The target was a DUF4160 domain-containing protein.

Target sequence: MSPIISTFFGIIVRLQFELVGKHHLPLVHAEYQEYEISIDFEGDVLAGTFPKKQLKVLQAWVELHKDELQANWKVYQEEGTWFKIDPIGKI

Starting binder sequence: SNRRKMLYFLALFEVLLEDKRKALKVPNLMRMIAEKNGVDSPRAKRLIAEAEELARRIIASDDAKEERKEALEKGAELLEVIYGNQ

Folding the sequences together gives this model.
Amino acid sequence: MSPIISTFFGIIVRLQFELVGKHHLPLVHAEYQEYEISIDFEGDVLAGTFPKKQLKVLQAWVELHKDELQANWKVYQEEGTWFKIDPIGKI
Amino acid sequence: SNRRKMLYFLALFEVLLEDKRKALKVPNLMRMIAEKNGVDSPRAKRLIAEAEELARRIIASDDAKEERKEALEKGAELLEVIYGNQ
Repeated sequence: MSPIISTFFGIIVRLQFELVGKHHLPLVHAEYQEYEISIDFEGDVLAGTFPKKQLKVLQAWVELHKDELQANWKVYQEEGTWFKIDPIGKI
Repeated sequence: SNRRKMLYFLALFEVLLEDKRKALKVPNLMRMIAEKNGVDSPRAKRLIAEAEELARRIIASDDAKEERKEALEKGAELLEVIYGNQ
């Protein structure tokens, strides 16, 4: 099961990747109420749907933490470890 | 694209300003976004300081509709400074 790396505004965010050929593609999988979505680290929707406002909040969070997401994915891929990333509401 | 990034952050600012207890998160985020993009101009500093002043008024007031609108406008101006000419 993919690790939960952040939770904010009722959104649960997991670090996940999708296998394409011999490569794993990094993505964020998120859940809000009954909705599920997968987006890449540029904020582009790969699969699923979110309500419009929650999608923009998620995309803002991804853009704010893009460097951390890339680092988290790299260590997860290479070593099987991961770390939490600050939610929007922590400040 | 940069325009999409501006829309993402502007939507987040609007959500945060709807709860007056979260109003100070907006100038803090403006500062973080400016720092991440290497923006340290006098105009950026003024916009952040003005947003902080507005956020403090929002927290201290029972009726702050105009201050919320102004704070969102300062956020939008900063995002234009950071992303608007790229």

Every structure and outcome here came from computational prediction, and none was measured in an experiment.

When the binder carried M to K at position 6, its predicted affinity for the target held about steady. M6, in the binder's first helix, had no consistent contact with the target to lose. The mutant could not be placed reliably on the target, so what the lysine did was unclear. The starting design remained the baseline.

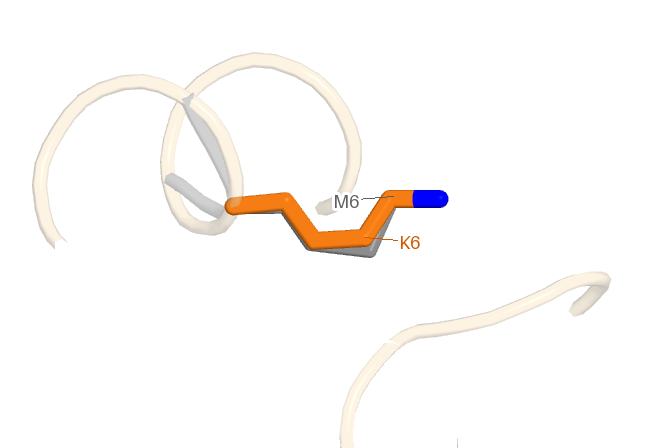
M to K at position 6, with the old side chain gray, the new one orange and no target residue (blue in close-ups) near enough to draw. Here and below, any dashes link polar atoms that lie close in one sampled model; only those that persist from model to model count as bonds in the text.

K to Y at position 25 seemed to help predicted binding greatly. This lysine in the second helix had rested against the target's loop residue G89 and hydrogen-bonded to its backbone. Tyrosine kept the packing without the bond, so the contacts alone did not explain the gain, though a flat ring may cover a glycine better than a flexible chain does. This mutant became the baseline.

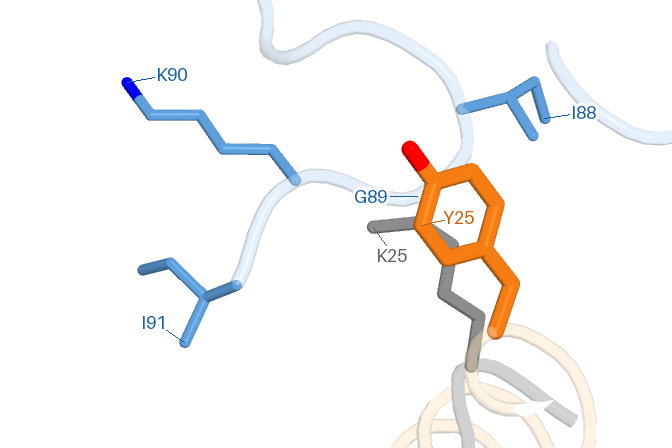
K to Y at position 25, beside target residues I88, G89, K90 and I91.

With L to F at position 16 and Y to F at position 25, modelled binding went down. Position 16 still lay against the target's F9, while F25 touched both that residue and the target's G89. Extra bulk at 16 or the missing hydroxyl at 25 could have been responsible, and neither change was kept.

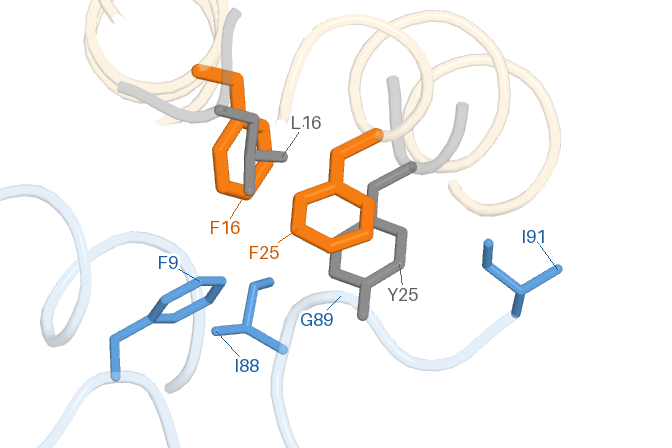
L to F at position 16 and Y to F at position 25, near target F9 and G89.

Given R to E at position 4 and F to V at position 9, the binder's predicted affinity fell sharply. In the baseline, its R4 formed a salt bridge with the target's D44, and its F9 packed against the target's E63 and L64. The mutant's placement was uncertain, but reversing a paired charge and shrinking a hydrophobic contact could both have been costly.

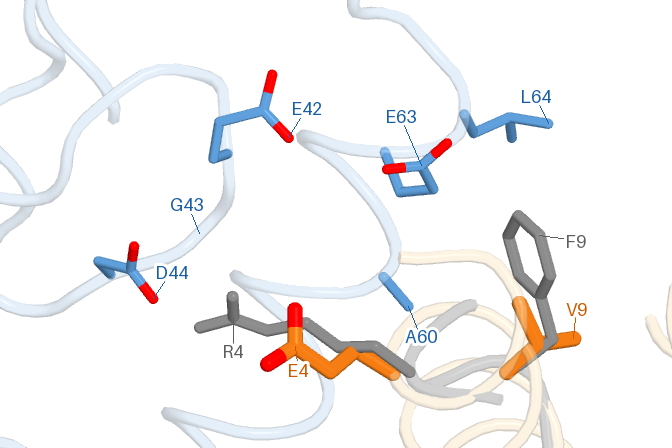
R to E at position 4 and F to V at position 9, overlaid on the baseline pose near target D44, E63 and L64.

E to G at position 18 appeared to hurt computed binding. The glutamate had made a salt bridge with the target's K53, and glycine offered no lasting contact in its place. Glycine also tends to destabilize helices, which may have added to the cost.

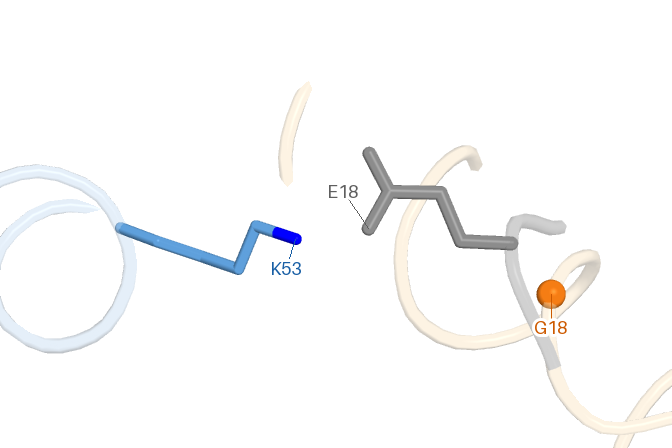
E to G at position 18, beside target K53.

After K to D at position 22, predicted binding went up. The lysine, in the second helix, had leaned on the target's F9, whereas aspartate formed a salt bridge with the target's K53. An acid probably suited that positive neighbor better. Other contacts shifted too, including a new salt bridge from the binder's R4 to the target's E42. D22 joined Y25 in the baseline.

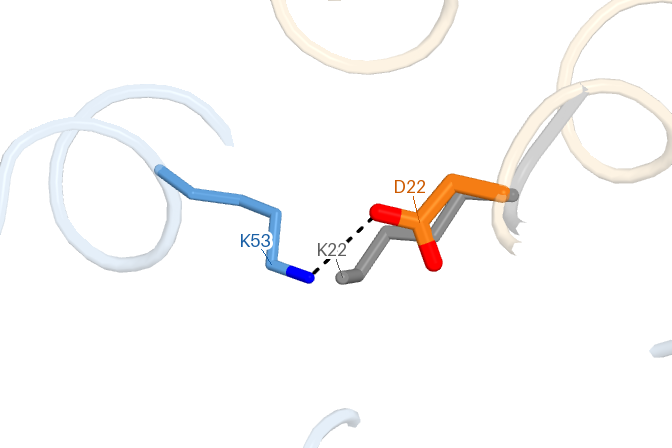
K to D at position 22, beside target K53, with the old binder overlaid on the new pose.

Once the binder carried F to D at position 9, its expected affinity dropped steeply. The ring had covered A60 and L64 on a target helix, but aspartate only grazed A60, and the salt bridge from the binder's K5 to the target's E63 disappeared. A short, charged side chain was probably a poor match for this nonpolar patch, where it would shed water without gaining a partner.

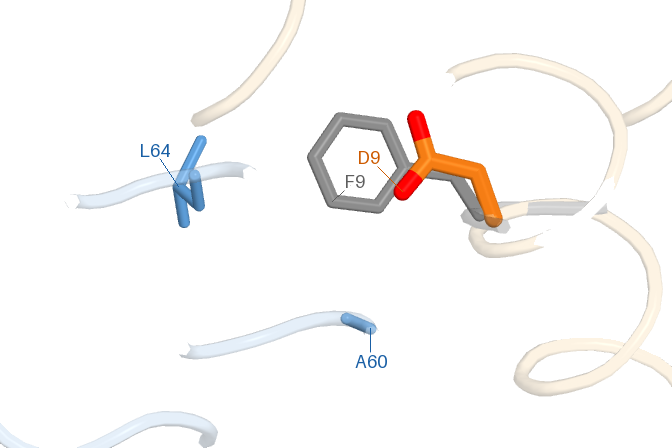
F to D at position 9, facing target A60 and L64.

Y to F at position 8 seemed to weaken modelled binding. The ring still sat against the target's Q59 and E63, but without its hydroxyl it lost the hydrogen bond to the backbone of the target's E42. Since the two side chains differ only in that group, the bond probably helped hold the first helix in place.

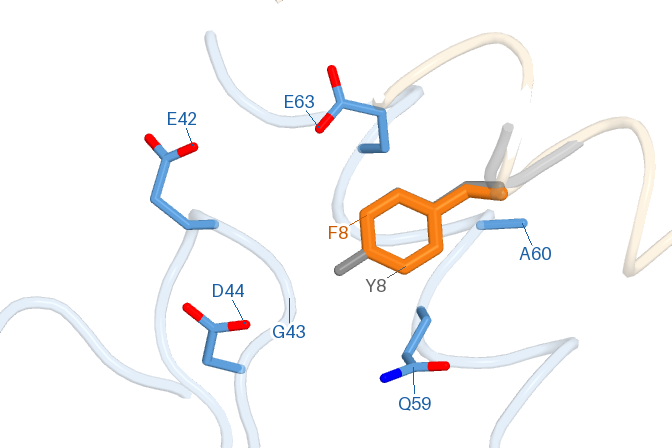
Y to F at position 8, among target E42, Q59 and E63.

With S to D at position 1, computed binding declined. The serine at the binder's tip had only brushed the target's E63, and aspartate found no regular partner. Repulsion between the acids was one possible cause. Farther away, the binder's E18 lost a salt bridge with the target's K52, so the effect may not have been purely local.

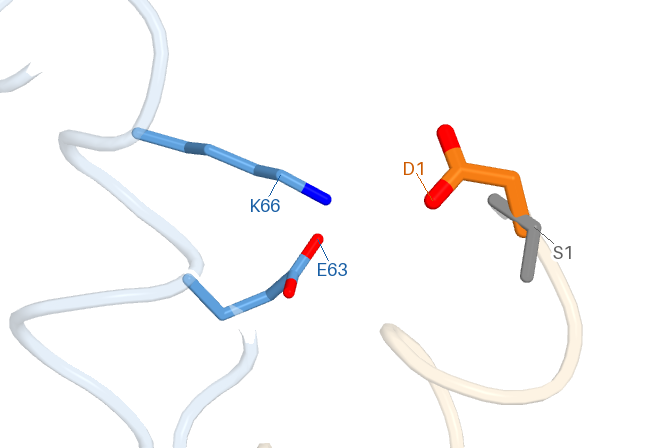
S to D at position 1, near target E63 and K66.

When the binder took on K to E at position 5, its predicted affinity fell. Both side chains lay against the target's E63, but lysine formed a salt bridge there, while glutamate brought like charges together. Trading attraction for repulsion likely explained the decline, and the binder's R4 also lost its bridge to the target's E42.

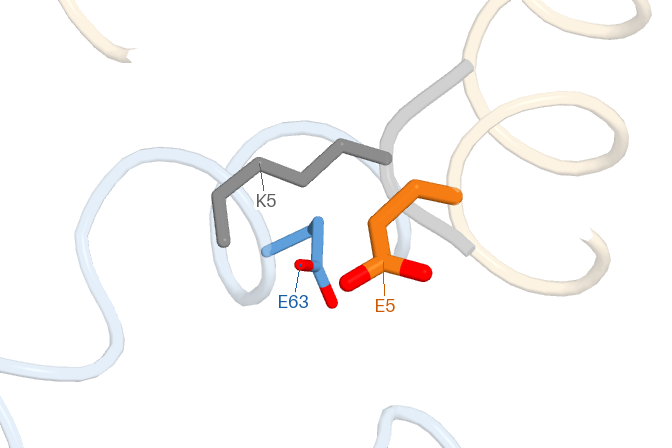
K to E at position 5, beside target E63.

D to E at position 22 looked harmful to predicted binding. Glutamate preserved the salt bridge with the target's K53 and even reached the target's F9. Elsewhere, however, the target's E42 lost its salt bridge with the binder's R4 and its hydrogen bond with the binder's Y8. The longer acid may have nudged the binder into a less favorable position.

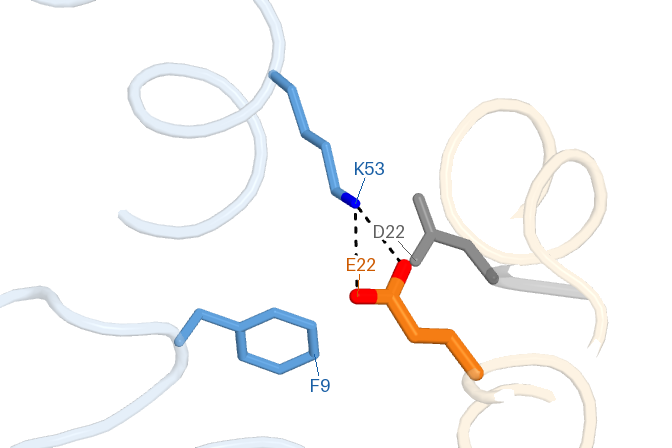
D to E at position 22, near target F9 and K53.

After R to K at position 4, modelled binding stayed about where it was. Lysine retained the salt bridge and backbone hydrogen bond with the target's E42, though not arginine's bridge to the target's D44. A long, positive side chain seemed to be enough for this acidic loop. The baseline kept R4.

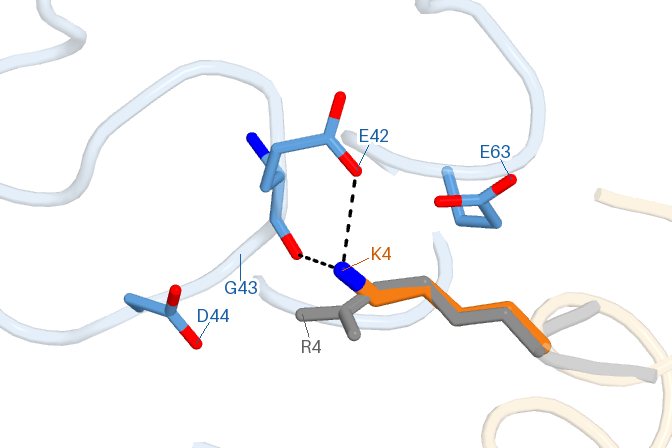
R to K at position 4, near target E42, D44 and E63.

Carrying L to F at position 12 and K to R at position 36, the binder had far lower predicted affinity. F12 stayed on the target's V57 and A60, left K56 and reached the target's F9 and I88. R36 kept lysine's contacts with the target's L64 and E68 and added a hydrogen bond to the L64 backbone. Meanwhile, the binder's R4 lost its bonds to the target's E42. The larger ring may have shifted the first helix, but neither change was tested alone.

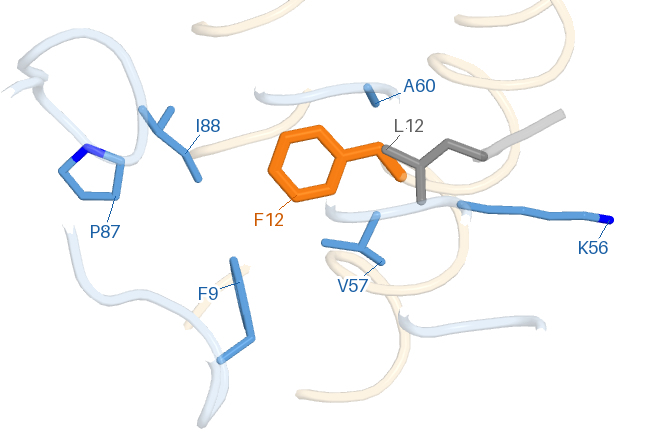
L to F at position 12, among target F9, V57, A60 and I88.

F to R at position 9, together with D to I at position 22, seemed to hurt computed binding badly. These changes removed both the ring that covered the target's A60 and L64 and the acid that paired with its K53. Either loss could have mattered, and no dependable arrangement of the complex emerged to show what the new residues did.

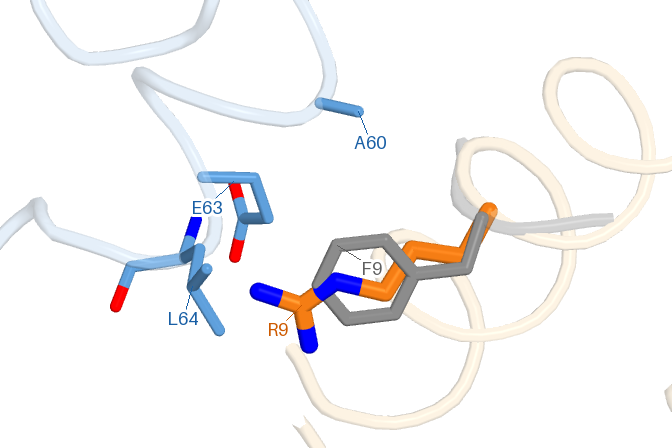
F to R at position 9, overlaid on the baseline pose near target A60, E63 and L64.

With R to H at position 4 and L to F at position 24, predicted binding went down. Histidine, shorter and usually neutral, only skimmed the target's E42 and made no salt bridge to it or to D44. F24 lost leucine's faint contact with the target's I91. More contact was lost at position 4, though the two effects could not be separated.

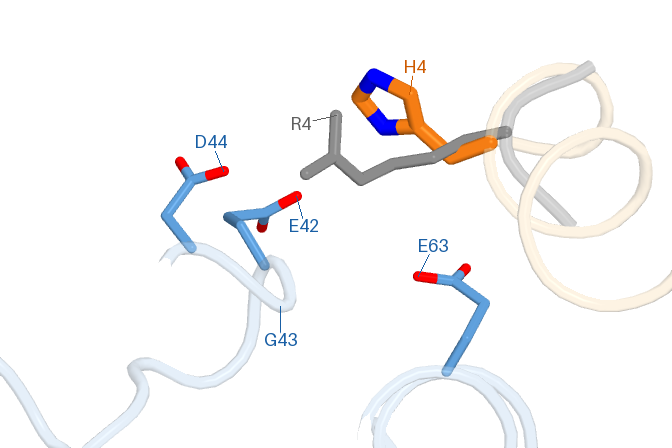
R to H at position 4, near target E42, D44 and E63.

When the binder bore V to Q at position 15 and N to W at position 28, its expected affinity fell a long way. Valine had nestled among the target's K52, K53 and K56, presumably against their nonpolar stems, while the more polar glutamine touched only K53. Tryptophan settled on the target's G89, replacing asparagine's glancing contacts with K90 and I91. Lost packing, added bulk or both could have been to blame.

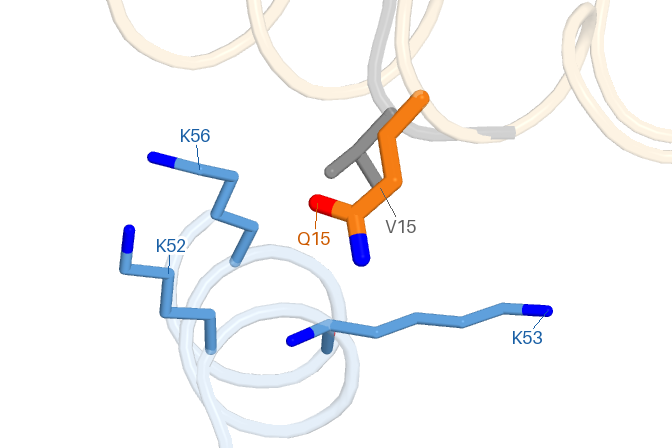
V to Q at position 15, among target K52, K53 and K56.

R to G at position 4 appeared to damage modelled binding severely. Glycine kept none of arginine's contacts with the target's E42, D44 and E63, and it may also have loosened the helix. Set beside the tolerated lysine, this suggested that position 4 needed a positive charge with enough reach to meet the acidic loop.

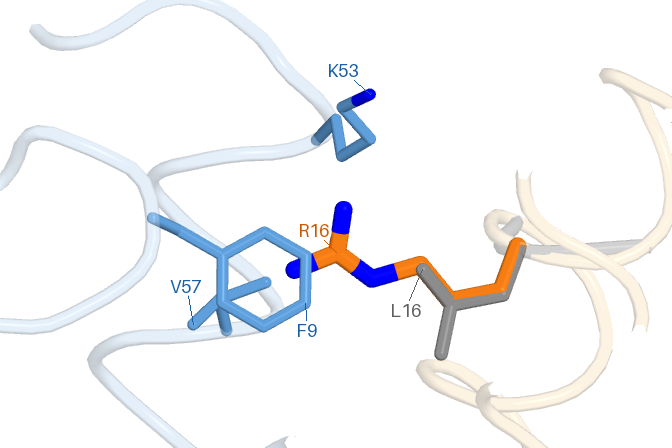
L to R at position 16, overlaid on the baseline pose near target F9, K53 and V57.



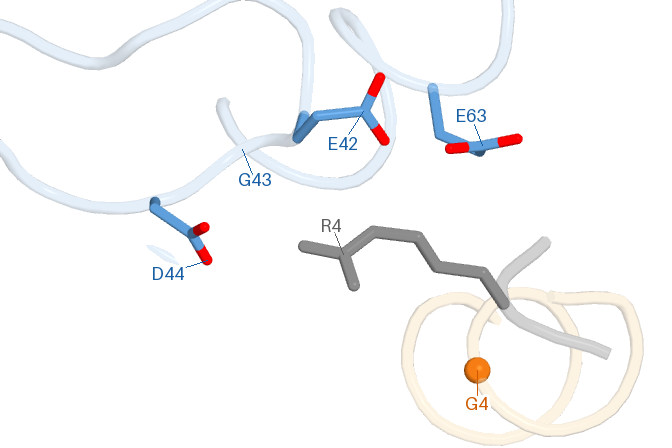
R to G at position 4, near target E42, D44 and E63.

One mutant came just before that glycine change: with L to R at position 16 and L to H at position 29, predicted binding dropped heavily against the same baseline. The leucines had rested on the target's F9 and I88, respectively. Charged or polar replacements probably suited those hydrophobic partners poorly, but the mutant had no trustworthy pose and neither change was isolated.

When the binder carried N to E at position 28 and L to V at position 29, its predicted affinity rose. Where asparagine had hardly reached the target's K90 and I91, glutamate lay against G89 and I91, and valine maintained leucine's contact with the target's I88. The binder's K36 also gained a hydrogen bond to the target's H65. Together the changes may have seated the second helix better, and both were kept.

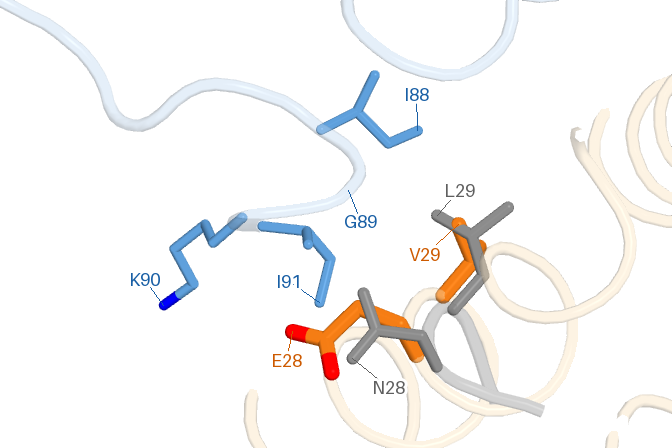
N to E at position 28 and L to V at position 29, beside target I88, G89, K90 and I91.

That mutant was the best design overall and was predicted to bind far better than the start. It combined K to D at position 22, K to Y at position 25, N to E at position 28 and L to V at position 29.

Final binder sequence: SNRRKMLYFLALFEVLLEDKRDALYVPEVMRMIAEKNGVDSPRAKRLIAEAEELARRIIASDDAKEERKEALEKGAELLEVIYGNQ

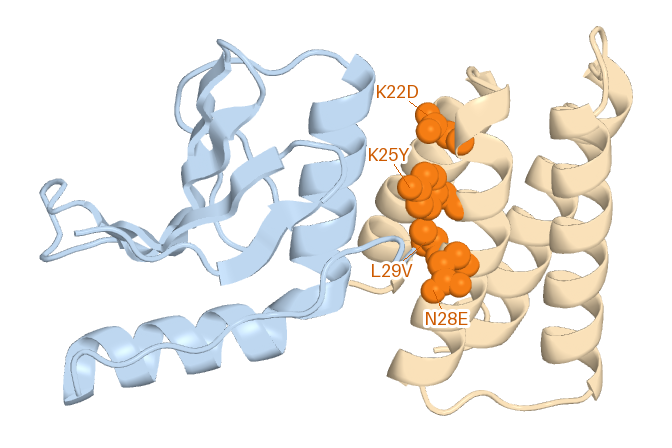
The final complex, with the target pale blue, the binder pale orange and the side chains that differ from the start as orange spheres.

Against this target, the predictions favored a hydrophobic center flanked by matched charges. On the binder's first helix, that meant F9 over the target's A60 and L64, with moderately sized nonpolar residues at 12, 15 and 16. Long, positive side chains at 4 and 5 suited the target's E42, D44 and E63, and tyrosine at 8 supplied a hydrogen bond to the target's backbone. Acids at 18 and 22 met the target's K52 and K53, with the shorter aspartate preferred at 22. Along the target's loop from I88 to I91, the favored binder residues were Y25 and the combination of E28 and V29.

The predictions argued against acids at binder positions 1, 5 and 9, glycine at 4 or 18, and removing the hydroxyl at 8. Bulkier or more polar residues at 12, 15 and 16 also looked unfavorable, though these were tried only alongside other changes.